Researcher: The target is an ACT domain-containing protein from Coriobacteriia: MIDQITVFLENKRGRIASLCRTLGDANINMAALSVADTTEYGIVRIICSDTDAAIAALDAGGYRAVKTKVMAIAVPHHPGGAADLLEKLDDLDVDIEYFYCFSTTDDLAVLALKISDPASAAEASWAIEKAGFHVFDQDEIE

The starting binder is a nanobody: QVQLVESGGGLVQAGGSLRLSCAASGSTYDIYIMGWYRQAPGKQRELVAAIWIDGDTDYADSVKGRFTLSRDNAKNTVYLQMNSLKPEDTAVYYCNVITDIEYWGQGTQVTVSS

Folding the sequences together gives this model.
């Protein structure tokens, strides 16, 4: 499991750009950024190598940010690669709340996945690696 | 999945009080924001009050000083004490909680008679 940064924004207009500026001024490179909505709040999901520094910068900038544990899994970067992983997770009875792709190379794509039950994610990591997928730890980000 | 169980709605005379409760169960993750929204007939759903996991609260201007929001983090339960109720407070009140995903209760009717 790796750390995702989850930021709650009361008003998304102009605030996502300001959030990115705040991280940029603190020399934080984002490996990934994904945006979801709630009724009152925007939810910004961020992956970077130095999660603690990023949270400290966001706190200083007046943002509300927390850590969220997610799985990061490499899949082959060709048609069907993500489907192969998702089918394996279904076979393992692992329920996914959401996912997004945050890195691609010529050969690999890395997916971030939020699992409904963290205990299921821990058990699934073993079976996923045995199936030939690479599960990332935090030290491997960037 | 998070399940929300709301209670405490009903009919009350103007000037009266009600206490709404919402218990969140089935969450394997921290619930960072809990609160209440309301929707009156012909109006859009509006935020009434929200309380963050650290206890910081936000209130709509129309309810400040009359409504008090509190939460019990050990029970994942949020409470809305509604005092000095007015006919314009009549609405369906919806429990709302946010992990990194938003969840909604089914709503409970509050009716304030004049």
């Amino acid at each position: 499991m790796i750390d995702q940064i989850t930021v709650f924004l009361e008003n998304k207009r102009g605030r996502i750009a300001s959030l990115c500026r705040t991280l940029g001024d603190a020399n934080i490179n984002m490996a990934a950024l994904s945006v979801a909505d709630t009724t009152e709040y925007g939810i910004v999901r961020i992956i970077c190598s130095d999660t603690d520094a990023a949270i400290a910068a966001l706190d200083a900038g007046g943002y509300r940010a927390v850590k969220t544990k997610v799985m990061a899994i490499a899949v082959p970067h060709h048609p069907g690669g993500a489907a192969d992983l998702l089918e394996k997770l279904d076979d393992l009875d692992v329920d996914i709340e959401y996912f997004y792709c945050f890195s691609t190379t010529d050969d690999l794509a890395v997916l971030a996945l939020k699992i409904s039950d963290p205990a299921s994610a821990a058990e699934a990591s073993w079976a996923i690696e045995k199936a030939g997928f690479h599960v990332f730890d935090q030290d491997e980000i960037e | 999945q998070v399940q929300l169980v709301e209670s405490g709605g009903g009919l009350v005379q103007a000037g009266g009080s009600l206490r709404l409760s919402c218990a969140a169960s089935g969450s394997t993750y921290d619930i960072y924001i809990m609160g209440w929204y309301r929707q009156a007939p012909g109006k859009q759903r509006e935020l009434v009050a929200a309380i963050w996991i650290d206890g910081d609260t936000d209130y709509a201007d129309s309810v400040k000083g009359r409504f008090t929001l509190s939460r019990d983090n050990a029970k994942n339960t949020v409470y809305l004490q509604m005092n000095s109720l007015k006919p314009e407070d009549t609405a369906v009140y919806y429990c709302n909680v946010i992990t990194d995903i938003e969840y909604w209760g089914q709503g409970t009717q509050v009716t304030v008679s004049s």

How does it sit?

Modeller: All structures and binding outcomes here are computed, not measured. Numbering runs sequentially along each chain, without an antibody scheme.

The nanobody covers target strands and neighbouring loops. Its Y32, I33, W52 and I98 gather around the target's F8 and Y41, while its D54 and D56 form salt bridges with target R64. CDR1 lies near target S116, and CDR3 stretches from target K114 to T39.

Researcher: What happens with I33R in CDR1, D54F in CDR2 and E102P in CDR3?

Modeller: This mutant is predicted to impair binding severely, and has no reliable pose. Phenylalanine cannot replace the salt bridge to target R64, arginine brings charge beside target Y41, and proline probably forfeits the hydrogen bonds to target T39.

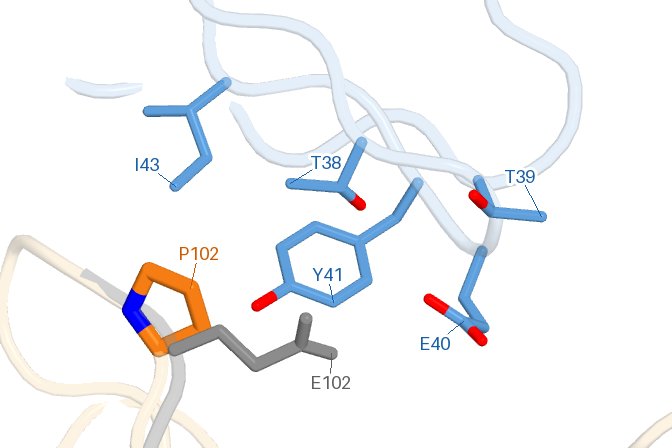
E102P near target T38, T39 and E40, with the old side chain gray, the new one orange and target residues blue. Each close-up shows one of several predicted models, with close polar atoms joined by dashes; the text goes by what most predictions agree on, which may be fewer bonds.

Researcher: And Y29D, W52F and I98Q, one in each CDR?

Modeller: They underperform badly in silico, leaving the placement uncertain. The original residues cover the target's K114 region, F8 and Y41, so smaller or more polar replacements may sacrifice too much packing.

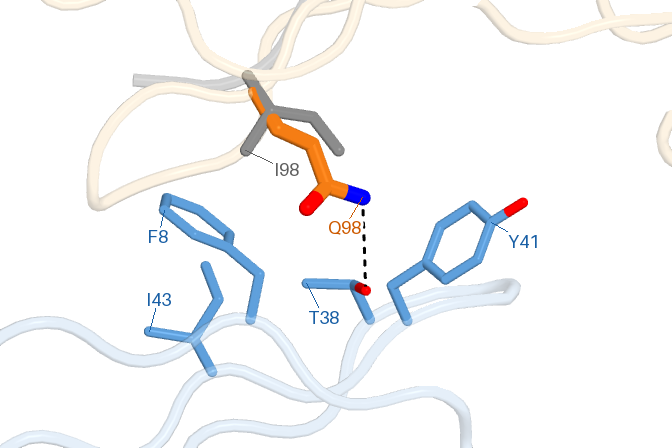
I98Q beside target F8, T38, Y41 and I43.

Researcher: What about D100E, E102P and Y103N, all in CDR3?

Modeller: Together they are predicted to impair binding. The pose shifts, and binder E100 pairs with target R45, whereas D100 pairs with target K114. Proline loses the hold on target T38 and T39, and binder N103 finds no stable partner.

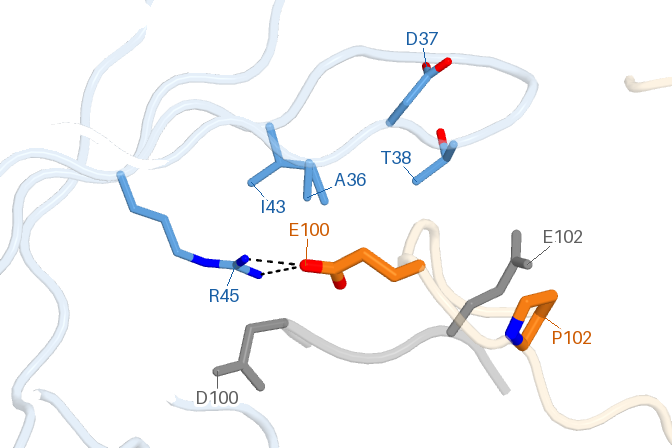
D100E and E102P near target A36, I43 and R45, with the old binder overlaid on the new pose.

Researcher: How do I33W and I98S fare?

Modeller: The mutant underperforms in silico. Both isoleucines rest against target Y41; tryptophan instead meets target E10, and serine target F8. Losing the hydrophobic cover on that tyrosine is a plausible cost.

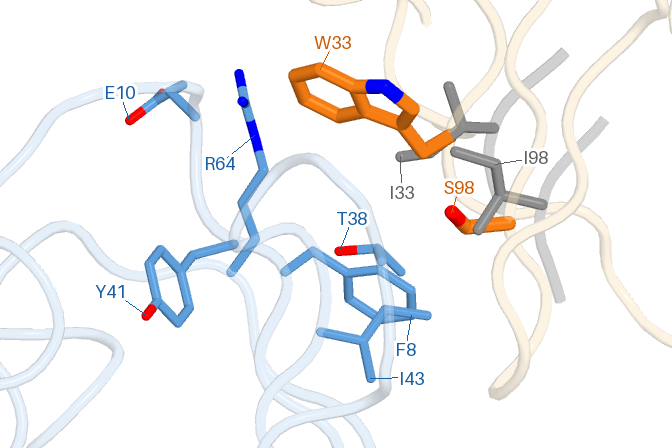
I98S and I33W around target F8, E10 and Y41.

Researcher: Y29R, W52Y and I101F?

Modeller: These are predicted to impair binding greatly, and no dependable pose emerges. Arginine may be repelled by target K114, where the tyrosine packs. The other mutations alter side chains lying against target F8 and Y98, so the cause is unresolved.

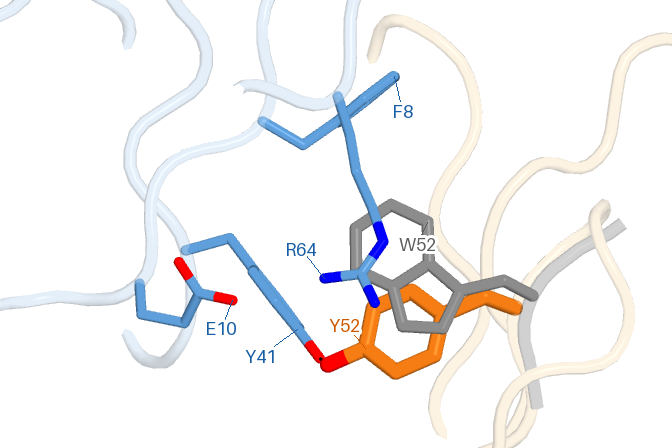
W52Y beside target F8, Y41 and R64.

Researcher: What does W52F do with D100E?

Modeller: The pair underperforms the starting design in silico. The smaller ring loses target F8. Glutamate adds a hydrogen bond to target T68 but drops the salt bridge to target K114, and CDR1 contacts rearrange.

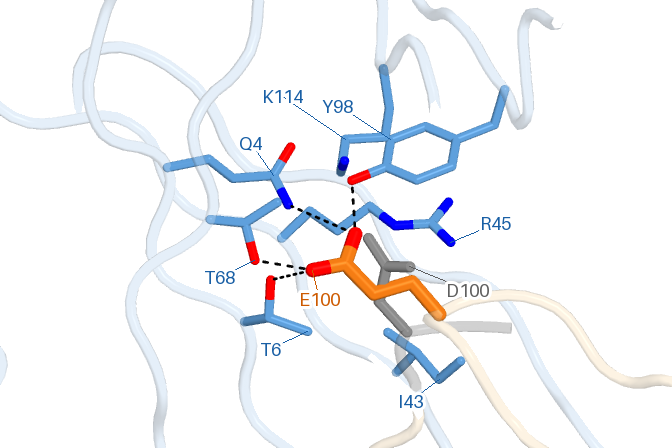
D100E among target T6, R45, T68 and Y98.

Researcher: And Y29D with D100E?

Modeller: This combination is predicted to improve binding and becomes the best design so far. Binder D29 gives up the tyrosine's packing but takes over the salt bridge to target K114, despite the like charge of target E97 nearby. The longer binder E100 hydrogen bonds to target T6 and T68 as well as Y98. The mutations may be complementary, one pairing with the lysine while the other reaches further.

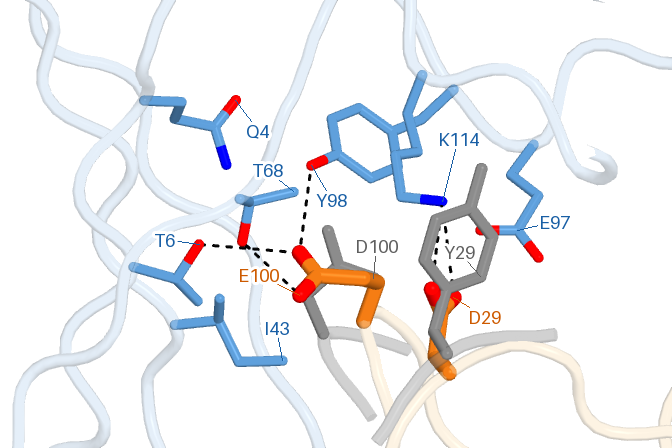
D100E and Y29D near target T68, Y98 and K114.

Researcher: On that design, what about D56N and Y103K?

Modeller: Predicted binding is essentially unchanged, so neither is kept. Asparagine loses a salt bridge to target R64, perhaps tolerably because binder D54 remains. Lysine forms no lasting contact where tyrosine only grazes target E97.

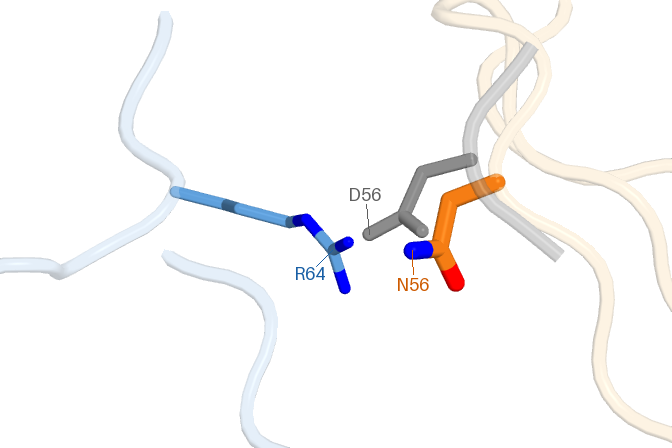
D56N beside target R64.

Researcher: W52Y, E100H and E102F?

Modeller: In silico, this mutant underperforms heavily and cannot be placed reliably. It replaces the glutamates that hydrogen bond to target T68, Y98 and T39, and shrinks the ring against target F8. Rings may fit those two polar sites poorly.

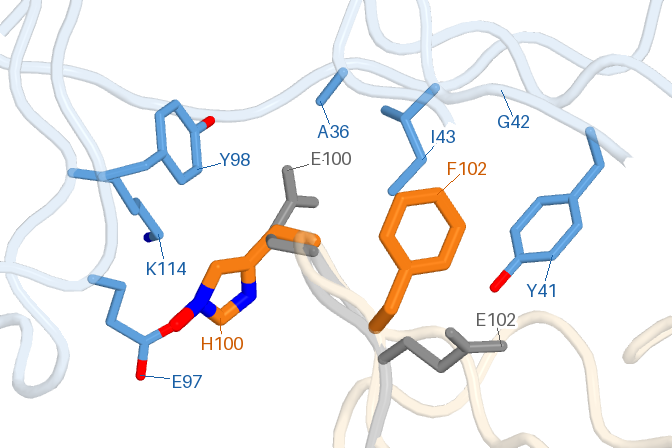
E100H and E102F with target Y41, I43, Y98 and K114.

Researcher: What does Y32W do alone in CDR1?

Modeller: It performs about the same in silico and is set aside. Either ring lies against target F8 and V66, suggesting room for a larger aromatic but little benefit here.

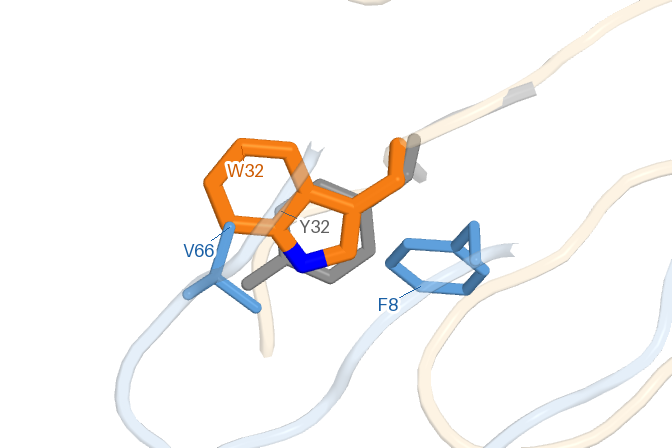
Y32W against target F8 and V66.

Researcher: And Y32W together with S27G and T28H?

Modeller: Predicted binding stays level, and none is retained. Histidine trades a hydrogen bond to the target's S116 backbone for packing along S116 to P118, possibly an even exchange. Binder position 27 stays unengaged, and tryptophan keeps the tyrosine's partners.

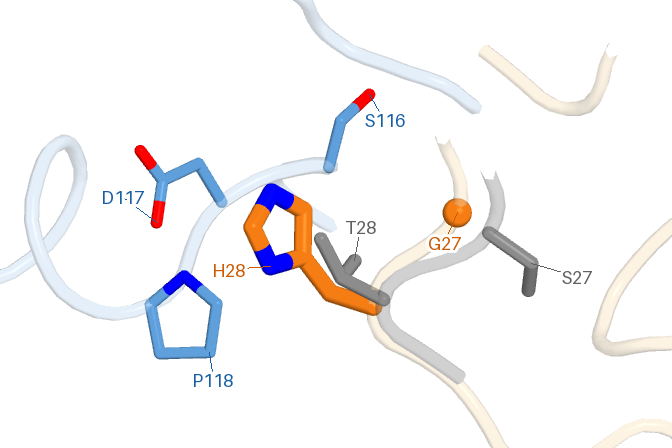
T28H and S27G near target S116, D117 and P118.

Researcher: How about Y32F and I33T?

Modeller: They are predicted to impair binding sharply. Phenylalanine still covers target F8 and V66, but threonine scarcely reaches target Y41, and binder D29 loses its salt bridge. This again hints that Y41 prefers isoleucine, though neither mutation is isolated.

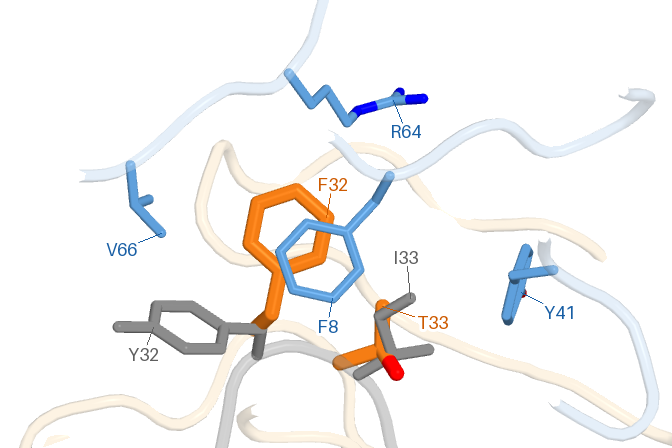
Y32F and I33T beside target F8, Y41 and V66.

Researcher: Y32W with E102Q and Y103R?

Modeller: This mutant outperforms the best design so far in silico and replaces it. Arginine turns a glancing contact with target E97 into a salt bridge. Glutamine hydrogen bonds to target T38 and T39 without carrying a charge, and tryptophan additionally reaches target R64. Since Y32W alone is neutral, the CDR3 mutations probably contribute, separately or in concert with it.

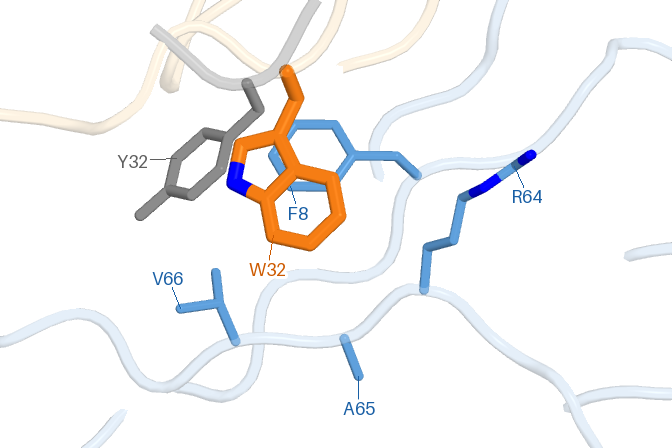
Y32W near target F8, R64 and V66.

Researcher: What about adding T99S in CDR3?

Modeller: It is predicted to improve binding and is carried forward. Threonine only brushes target F8, and serine, a methyl group smaller, brushes target F8 and I43. Binder framework residue Y37 gains a hydrogen bond to target T39, while binder E100 loses one to target T6. These contacts do not clearly explain the gain.

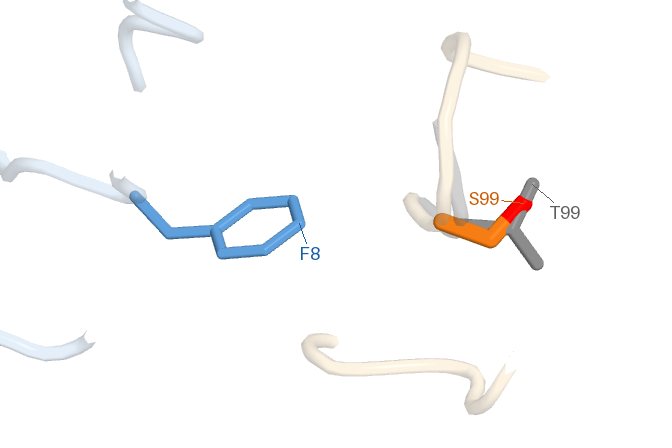
T99S beside target F8.

Researcher: And its neighbours, E100G and I101L?

Modeller: That pair underperforms by a wide margin in silico. Glycine keeps the backbone hydrogen bond to target R45 but has no side chain to bond with target T68 and Y98. Leucine still meets target Y98 and adds E97, so losing glutamate seems the likelier cause.

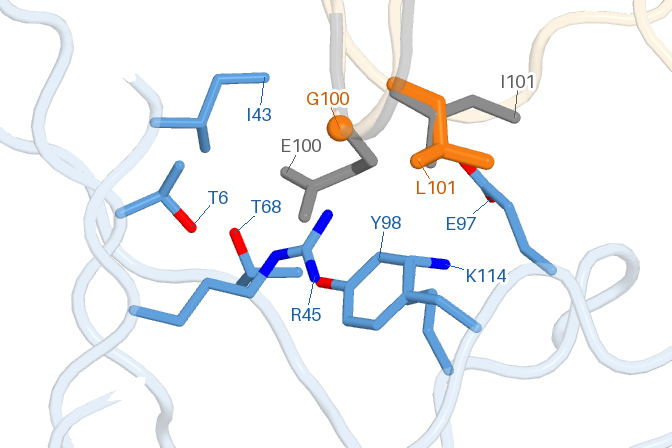
E100G and I101L near target R45, T68, E97 and Y98.

Researcher: D54T, D56E and I98M?

Modeller: Binding is predicted to be strongly impaired, with no trustworthy pose. Both aspartates facing target R64 change, one losing its charge. Flexible methionine may also fit less snugly than branched isoleucine among target F8, Y41 and I43.

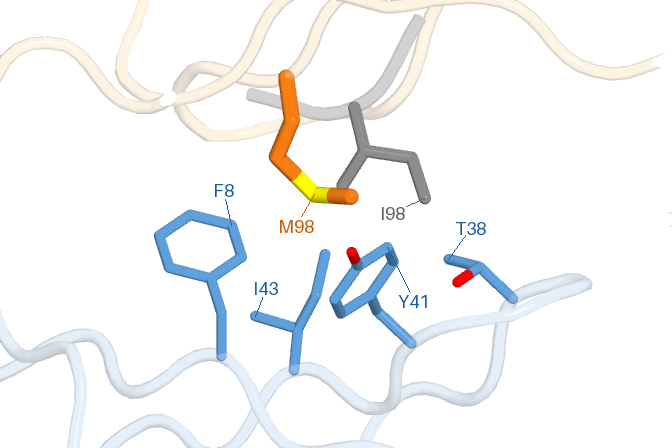
I98M among target F8, T38, Y41 and I43.

Researcher: What about D56S and I101P?

Modeller: The mutant underperforms markedly in silico, and its pose is unresolved. Serine removes a charge facing target R64, although the D56N mutant tolerates that. Proline is more suspect, since it replaces a side chain resting on target Y98 and could distort CDR3.

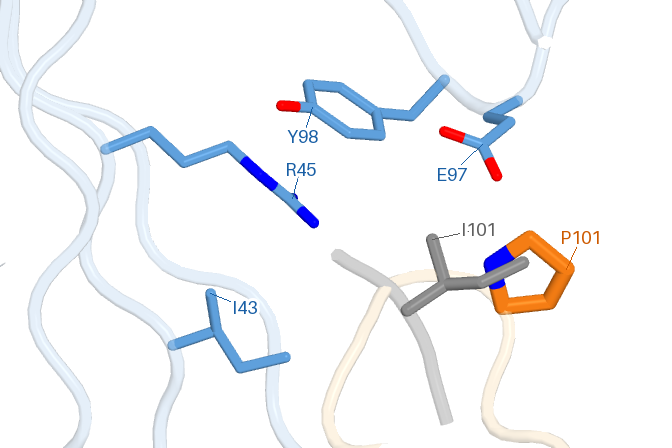
I101P near target E97 and Y98.

Researcher: Which design is best overall?

Modeller: The one carrying Y29D, Y32W, T99S, D100E, E102Q and Y103R. It far outperforms the start in silico, with a confidently predicted interface: QVQLVESGGGLVQAGGSLRLSCAASGSTDDIWIMGWYRQAPGKQRELVAAIWIDGDTDYADSVKGRFTLSRDNAKNTVYLQMNSLKPEDTAVYYCNVISEIQRWGQGTQVTVSS

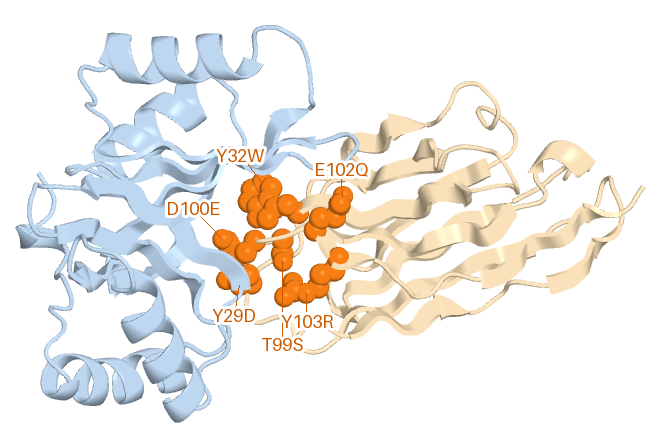
The final complex, with the target pale blue, the binder pale orange and side chains differing from the start as orange spheres.

Researcher: What does this target want from a binder?

Modeller: The predictions favor hydrophobic cover over target F8 and Y41, supplied by binder I33, W52, I98 and tyrosine or tryptophan at 32. Around it, they favor complementary charges: binder D29 for target K114, binder R103 for target E97, and binder D54 for target R64, with the D56 charge apparently dispensable. In CDR3, they favor glutamate at 100, alongside D29, to reach target T68 and Y98, plus serine at 99 and a polar side chain at 102.

Avoid proline or glycine within binder positions 100 to 102, smaller rings at 52, and polar replacements at 33 or 98. Those warnings are inferences, since each comes from mutants with several changes.